Q: The target is a DUF3806 domain-containing protein: MKTEHLEERINDYKASIKTVVEKKIYWKTHTRDLLLKVLNATVEQYNIGWRVQELSWINTNEAVNITFDSFPPDLIEKTNQIPTYQFLQGGALVFSQTYNGDVNVFVLYPVSGLNDDANTSTDSDLTIYTPQEITEKVIVEEVDAFLKKMIEWEVPSLKNKVGFQK

The starting design is an 86-residue minibinder: SRSREQRERARLLYQIQEVLLKVAVRFGGPSNPEMRELIEEFAEAVFGEDSDYTAAELRELLRELRAAQYNKAKAREFFEEFRARQ

Computed backbone of the complex, before any changes:
């Protein structure tokens, strides 16, 4: 009985389980701490109304986020002639580890607190990384892309002019 | 009690998890510790090791959570009512 292809599939399956375990270990021992370090340094250097948030209690999901969690009323009044992205309450960049060990990276756009406005996109498409792929450079580039999305969300006319892929 | 029920429960739990993550990021941020506490209690009840919700119960929770997901006051009310029912 020829079983060489089945044995290969069984070994592939065993290797896939090991890969998932390695991803989860790497997240807990390296990537999560790197995210916290880089994102906290960013918040400390640029005081624009954002905060770092860590979630570790939603169905074994872990996430590290940078979020705009308040409007600065004084800044809004002083800059009412110029659009500013720091007024984006609830906008957030999310790094969430999933069940298979991969990290989903996406943006949540702000939503109204006074009405049920669901007529616009509420989140971006996902970018998926392994924990090992998330370097300081990647984190900084994702923060840069996040700010570009917040600016585009606040000032839609830039969307027609830039057409940026990255 | 069958594999269909288990698959449906798993699907509903992942959908609730997805919505809850977004609600927690939007409304349960560091400046809102009371909302974070409400969300954490909900998460423990629904996702904790002793959770025993049926697919039908999870479907209703998902419907209610989705109805409240874009409004901070409605979300807070949902979690407070959930706490009261426990």
């Amino acid at each position: 009985m020829k079983t060489e292809h089945l044995e290969e599939r069984i070994n592939d399956y065993k290797a896939s389980i090991k890969t998932v375990v390695e991803k989860k270990i790497y997240w807990k021992t390296h990537t999560r701490d790197l995210l916290l370090k880089v994102l906290n340094a960013t918040v400390e250097q640029y005081n624009i109304g954002w905060r770092v948030q860590e979630l570790s209690w939603i169905n074994t999901n872990e996430a590290v986020n940078i979020t705009f969690d308040s409007f600065p009323p004084d800044l809004i009044e002083k800059t009412n002639q110029i659009p500013t992205y720091q007024f984006l309450q609830g906008g957030a960049l999310v790094f969430s580890q999933t069940y298979n060990g991969d990290v989903n990276v996406f943006v949540l756009y702000p939503v109204s607190g006074l009405n049920d406005d669901a007529n616009t996109s509420t989140d971006s498409d996902l970018t998926i990384y392994t924990p090992q792929e998330i370097t300081e450079k990647v984190i900084v580039e994702e923060v840069d892309a996040f700010l570009k999305k917040m600016i585009e969300w606040e000032v839609p006319s830039l969307k027609n002019k830039v057409g940026f892929q990255k | 009690s069958r594999s269909r029920e288990q698959r449906e429960r798993a699907r509903l739990l992942y959908q609730i998890q997805e919505v809850l993550l977004k609600v927690a990021v939007r409304f349960g941020g560091p400046s809102n510790p009371e909302m974070r506490e409400l969300i954490e209690e909900f998460a423990e009840a629904v996702f904790g090791e002793d959770s025993d919700y049926t697919a039908a119960e999870l479907r209703e929770l998902l419907r209610e959570l989705r109805a409240a997901q874009y409004n901070k006051a409605k979300a807070r009310e949902f979690f407070e009512e959930f706490r009261a029912r426990q």

Where do they meet?

A: The binder's helix 1 lies across the target's strands, with binder Val25 against target Asn65, Val94 and Leu108. Binder Lys22, Arg26 and Phe27 reach the target loop that includes Val111 and Asp123, while helix 2 covers target Trp57. The structures and the effect of every substitution are computed predictions, not measurements.

Q: In the first round, can Y14I+N32D out-bind the starting design?

A: No, it is predicted to tie, so the start remains the running best. Binder Ile14, in helix 1, sits against target Tyr99, which the tyrosine only grazes. Binder loop residue 32 gives up a faint contact with target Asp69.

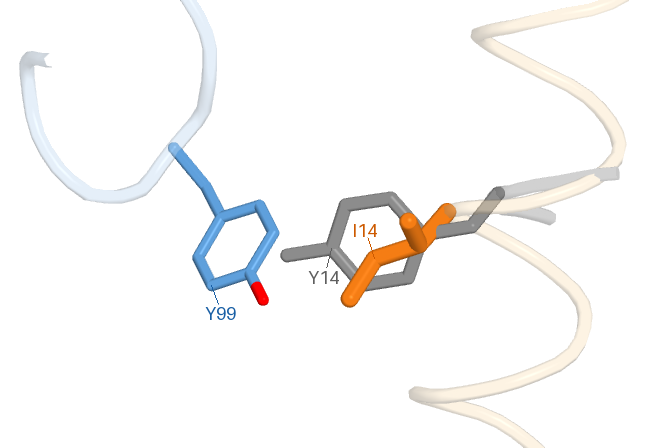
Y14I beside target Tyr99, with the old side chain gray, the new one orange and target residues blue. Only one of the repeated predictions is pictured each time, with dashes for its possible hydrogen bonds; the text follows the consensus of the predictions, so the two can differ.

Q: Would Q17S+E40K hurt the binder's grip?

A: No, it should improve the predicted grip, and both substitutions carry forward. In helix 1, binder Ser17 loses glutamine's hydrogen bonds to target Asn59 and Asn61. In helix 2, binder Lys40 rests on target Trp57 as the glutamate does. Binder Lys22 gains contact with target Phe106, but the contacts do not clearly explain the improvement.

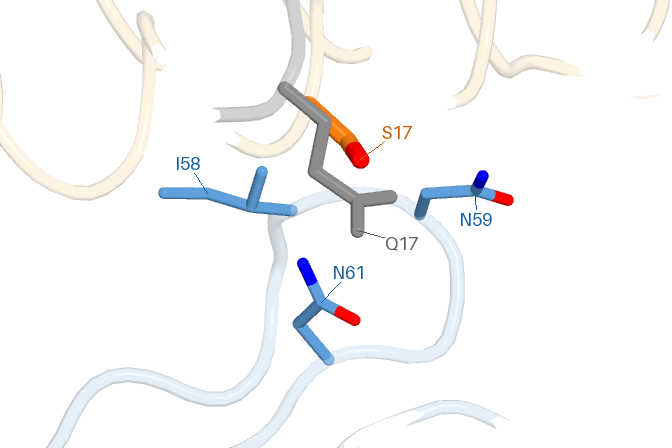
Q17S with target Ile58, Asn59 and Asn61.

Q: Is F27W+S31D+E49P+Q69R likely to gain or lose affinity?

A: It is predicted to lose affinity. Binder residue 27 trades target Val111 for Gln89. Binder loop residue 31 stops brushing target Asp69, whose charge may repel the new aspartate. Binder positions 49 and 69 make no lasting target contact, and no single cause can be isolated.

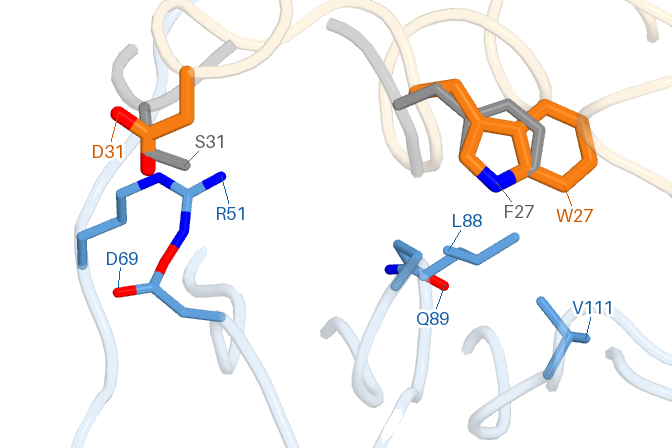
F27W and S31D with target Arg51, Asp69, Gln89 and Val111.

Q: Is Y14E+Y70G an upgrade over the running best?

A: No, it's a predicted downgrade. Binder Glu14 leaves target Tyr99, and binder Gly70, in a loop, lacks the ring that rests on target Val111 and Thr122. Lost packing at either position could be responsible, as could a floppier loop.

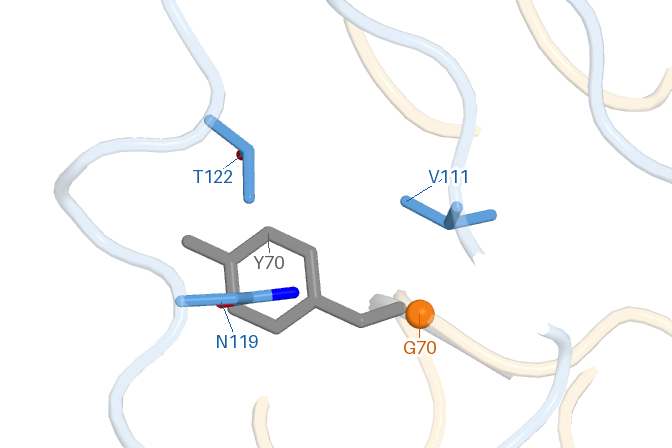
Y70G with target Val111, Asn119 and Thr122.

Q: True or false: relative to the running best, F27K+K72Q would favor binding.

A: False; it is expected to disfavor binding. Binder Lys27 loses phenylalanine's contact with target Val111, plausibly because a charged side chain suits that nonpolar neighbor poorly. Binder residue 72, in helix 4, merely moves a glancing contact from target Gln89 to Gly113.

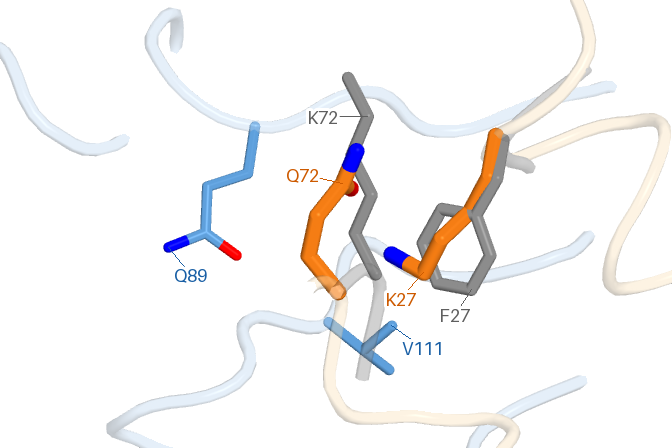
F27K and K72Q with target Gln89 and Val111.

Q: Can K22A+F27Q out-bind the running best?

A: No, its predicted binding falls far short. Binder Ala22 still touches target Leu108 but loses target Phe106 and the salt bridge to Asp123. Binder Gln27 leaves target Val111, and binder Arg26 loses its hydrogen bond to target Thr122. Charge pairing and nonpolar packing seem to suffer together.

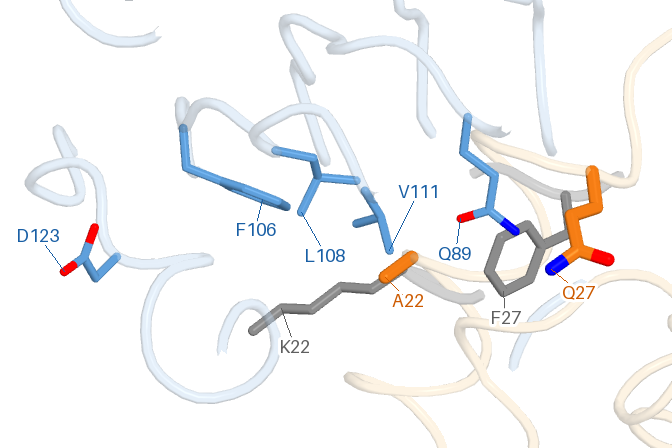
K22A and F27Q with target Phe106, Leu108, Val111 and Asp123.

Q: Would S17W+A24S+V25Y+F47Y hurt the grip?

A: Yes, it would greatly weaken predicted binding. The variant cannot be placed reliably, so its contacts are unknown. In the running best, binder Ala24 meets target Trp57 and binder Val25 sits against the strands. Tyrosine may be too bulky at 25, though the other substitutions could contribute.

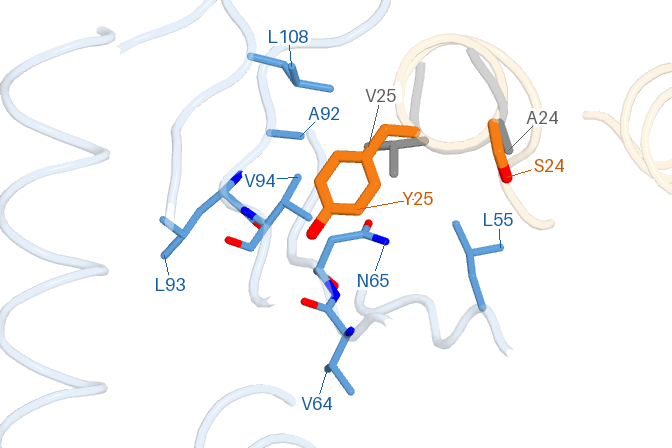
V25Y and A24S laid onto the earlier design's pose, with target Leu55, Asn65, Val94 and Leu108.

Q: Assess whether L13Q+K22M+A24P+I39V is likely to gain or lose affinity.

A: A large loss is predicted, again without a trustworthy bound arrangement. Binder Met22 cannot form a salt bridge with target Asp123, and binder Pro24 may distort helix 1 beside target Trp57. Both are inferences from chemistry alone.

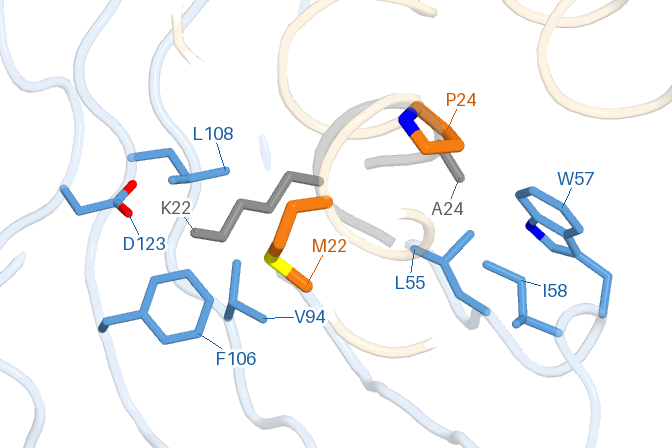
K22M and A24P with target Trp57, Phe106, Leu108 and Asp123.

Q: Is L21E+F47L an upgrade for binding?

A: No, it's a steep predicted downgrade. In helix 1, binder Leu21 nestles against target Leu55 and Ile58; glutamate instead hydrogen-bonds to target Ser96. In helix 2, binder Leu47 only skims target Ile58 and Asn59, where phenylalanine packs. The new bond probably cannot repay the lost packing and the cost of partly burying a charge.

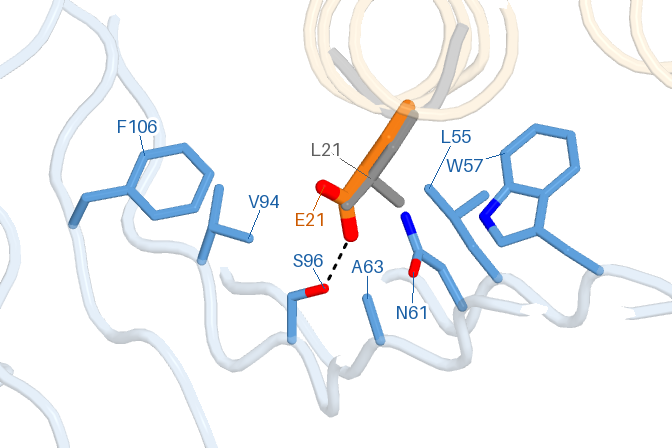
L21E with target Leu55, Val94 and Ser96.

Q: True or false: L20W+R26H+R36V+K72S would favor binding.

A: False; modelled binding is strongly disfavored, and the binder shifts. Binder Arg26 hydrogen-bonds to the backbone of target Tyr109 and Thr122 and pairs with target Asp123; the shorter histidine does none of this. Binder residue 20 moves from target Ile58 to Trp57, which binder residue 36 no longer reaches. The shift makes blame hard to assign.

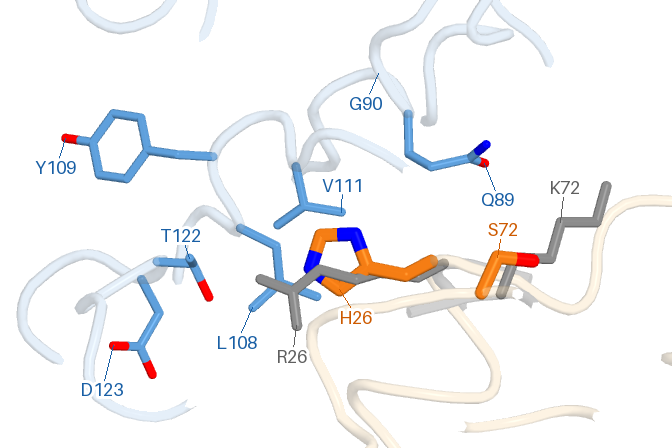
R26H and K72S with target Gln89, Tyr109, Thr122 and Asp123.

Q: Can A24L+F27G+A43M+F47I out-bind the running best?

A: No, it is predicted to fall far short. Binder Leu24 and Met43 put more bulk against target Trp57, and binder Gly27 loses target Val111. The binder shifts, taking its Leu20 and Leu21 off target Ile58 and its Val25 off target Asn65. The larger side chains may wedge the surfaces apart.

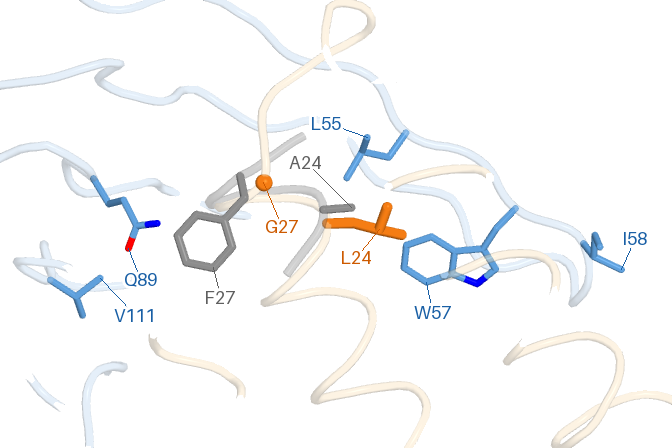
A24L and F27G with target Leu55, Trp57 and Val111.

Q: Would R26A+F27Y hurt the grip?

A: Yes, it is expected to weaken binding sharply. Binder Tyr27 keeps the contact with target Val111, but binder Ala26 loses arginine's packing, hydrogen bonds and salt bridge. Binder Tyr70 also slips off target Val111. The missing arginine is the likelier cause, though this round does not isolate it.

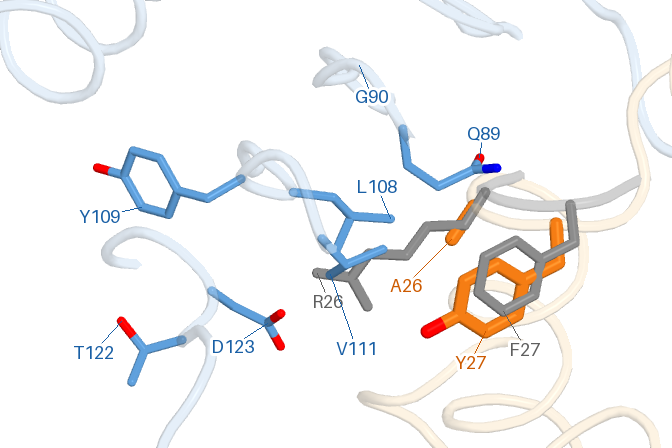
R26A and F27Y with target Tyr109, Val111, Thr122 and Asp123.

Q: Is V25M+F27Y+R36Y+Y70F likely to gain or lose affinity?

A: It is predicted to lose a great deal, and its placement is too uncertain to read contacts from. Binder position 25 again grows where valine fits against the target's strands, so crowding is plausible, but the other substitutions cloud that reading.

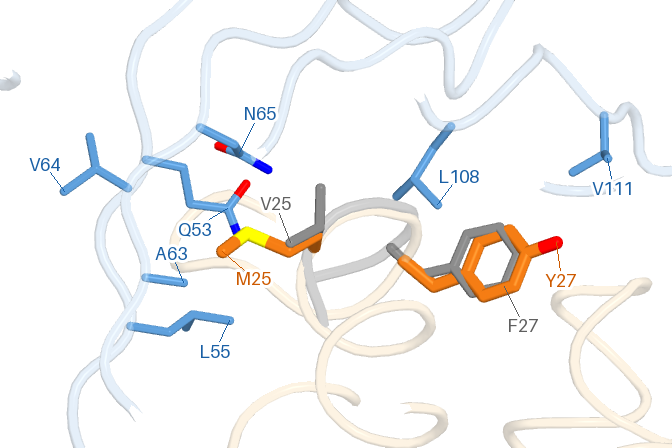
V25M and F27Y with target Leu55, Asn65, Leu108 and Val111.

Q: Is Q6R+M35I+Y70N+E81A an upgrade?

A: No, it's a sideways move in predicted binding and is not kept. Binder positions 6, 35 and 81 have no stable target contact before or after. Binder Asn70 meets target Val111 and Thr122 as tyrosine does, suggesting that a ring is unnecessary there.

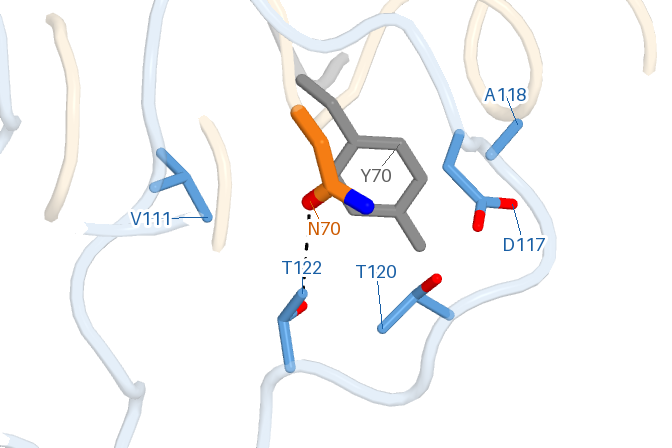
Y70N with target Val111, Ala118 and Thr122.

Q: True or false: L21K+R26V+N32Q+K40I would favor binding.

A: False; it would heavily disfavor predicted binding. Binder Lys21 keeps leucine's packing and adds hydrogen bonds to target Ser96 and Gln97, and binder Ile40 stays on target Trp57. But binder Val26 loses arginine's whole network and only grazes target Leu108. That loss, perhaps with the cost of a charge at binder position 21, seems to outweigh the new bonds.

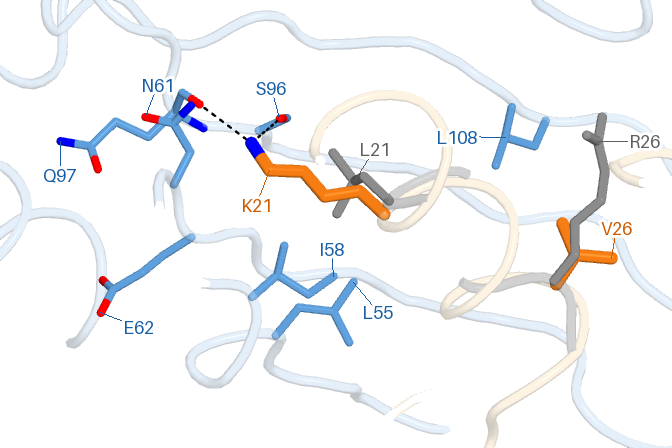
L21K and R26V with target Leu55, Ile58, Ser96, Gln97 and Leu108.

Q: Can F27W+I39A+A43S+Y70L out-bind the running best?

A: Yes, it is predicted to, and it becomes the running best. Binder Trp27 keeps target Val111 while spreading onto Gln89 and Gly90. Binder Ala39 and Ser43 both stay against target Trp57, and the serine's hydroxyl adds a hydrogen bond to its backbone. Binder Leu70 retains target Thr122, and the backbone of binder Val25 gains a hydrogen bond to target Thr67.

No substitution earns the credit alone. F27W also appears in the losing third round, where it misses target Val111, so its value may depend on the accompanying changes.

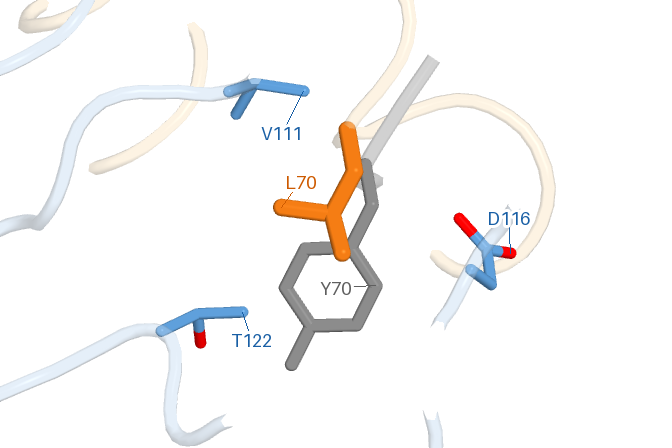
Y70L with target Val111, Asp116 and Thr122.

Q: Which design is best overall?

A: The one carrying Q17S+F27W+I39A+E40K+A43S+Y70L, which has a confidently modelled interface and far better predicted binding than the start: SRSREQRERARLLYQISEVLLKVAVRWGGPSNPEMRELAKEFSEAVFGEDSDYTAAELRELLRELRAAQLNKAKAREFFEEFRARQ

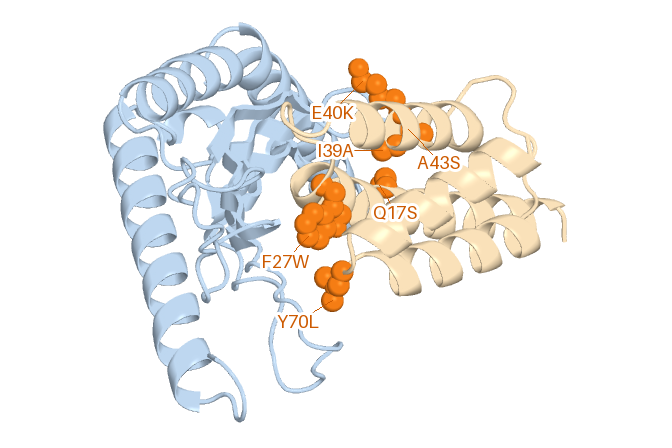
The final complex, with the target pale blue, the binder pale orange and side chains that differ from the start as orange spheres.

Q: What does this target want from a binder?

A: The predictions favor a compact nonpolar face on helix 1: binder Leu20 and Leu21 on target Ile58, a small binder Ala24 beside target Leu55 and Trp57, and binder Val25 on the strands. They also favor long, positive side chains next to that face, with binder Lys22 pairing with target Asp123 and binder Arg26 bonding to the backbone of target Tyr109 and Thr122.

Binder position 27 appears best served by phenylalanine or tryptophan reaching target Val111. Helix 2 should cover target Trp57, with room for small residues at binder positions 39 and 43, and keep binder Phe47 by target Asn59. Binder position 70 accepts tyrosine, asparagine or leucine.

Because the substitutions come in groups, each lesson is an inference. The predictions argue against charge at binder position 21, bulk or proline at 24, bulk at 25, loss of the ring at 27, and replacing the binder's Lys22 or Arg26.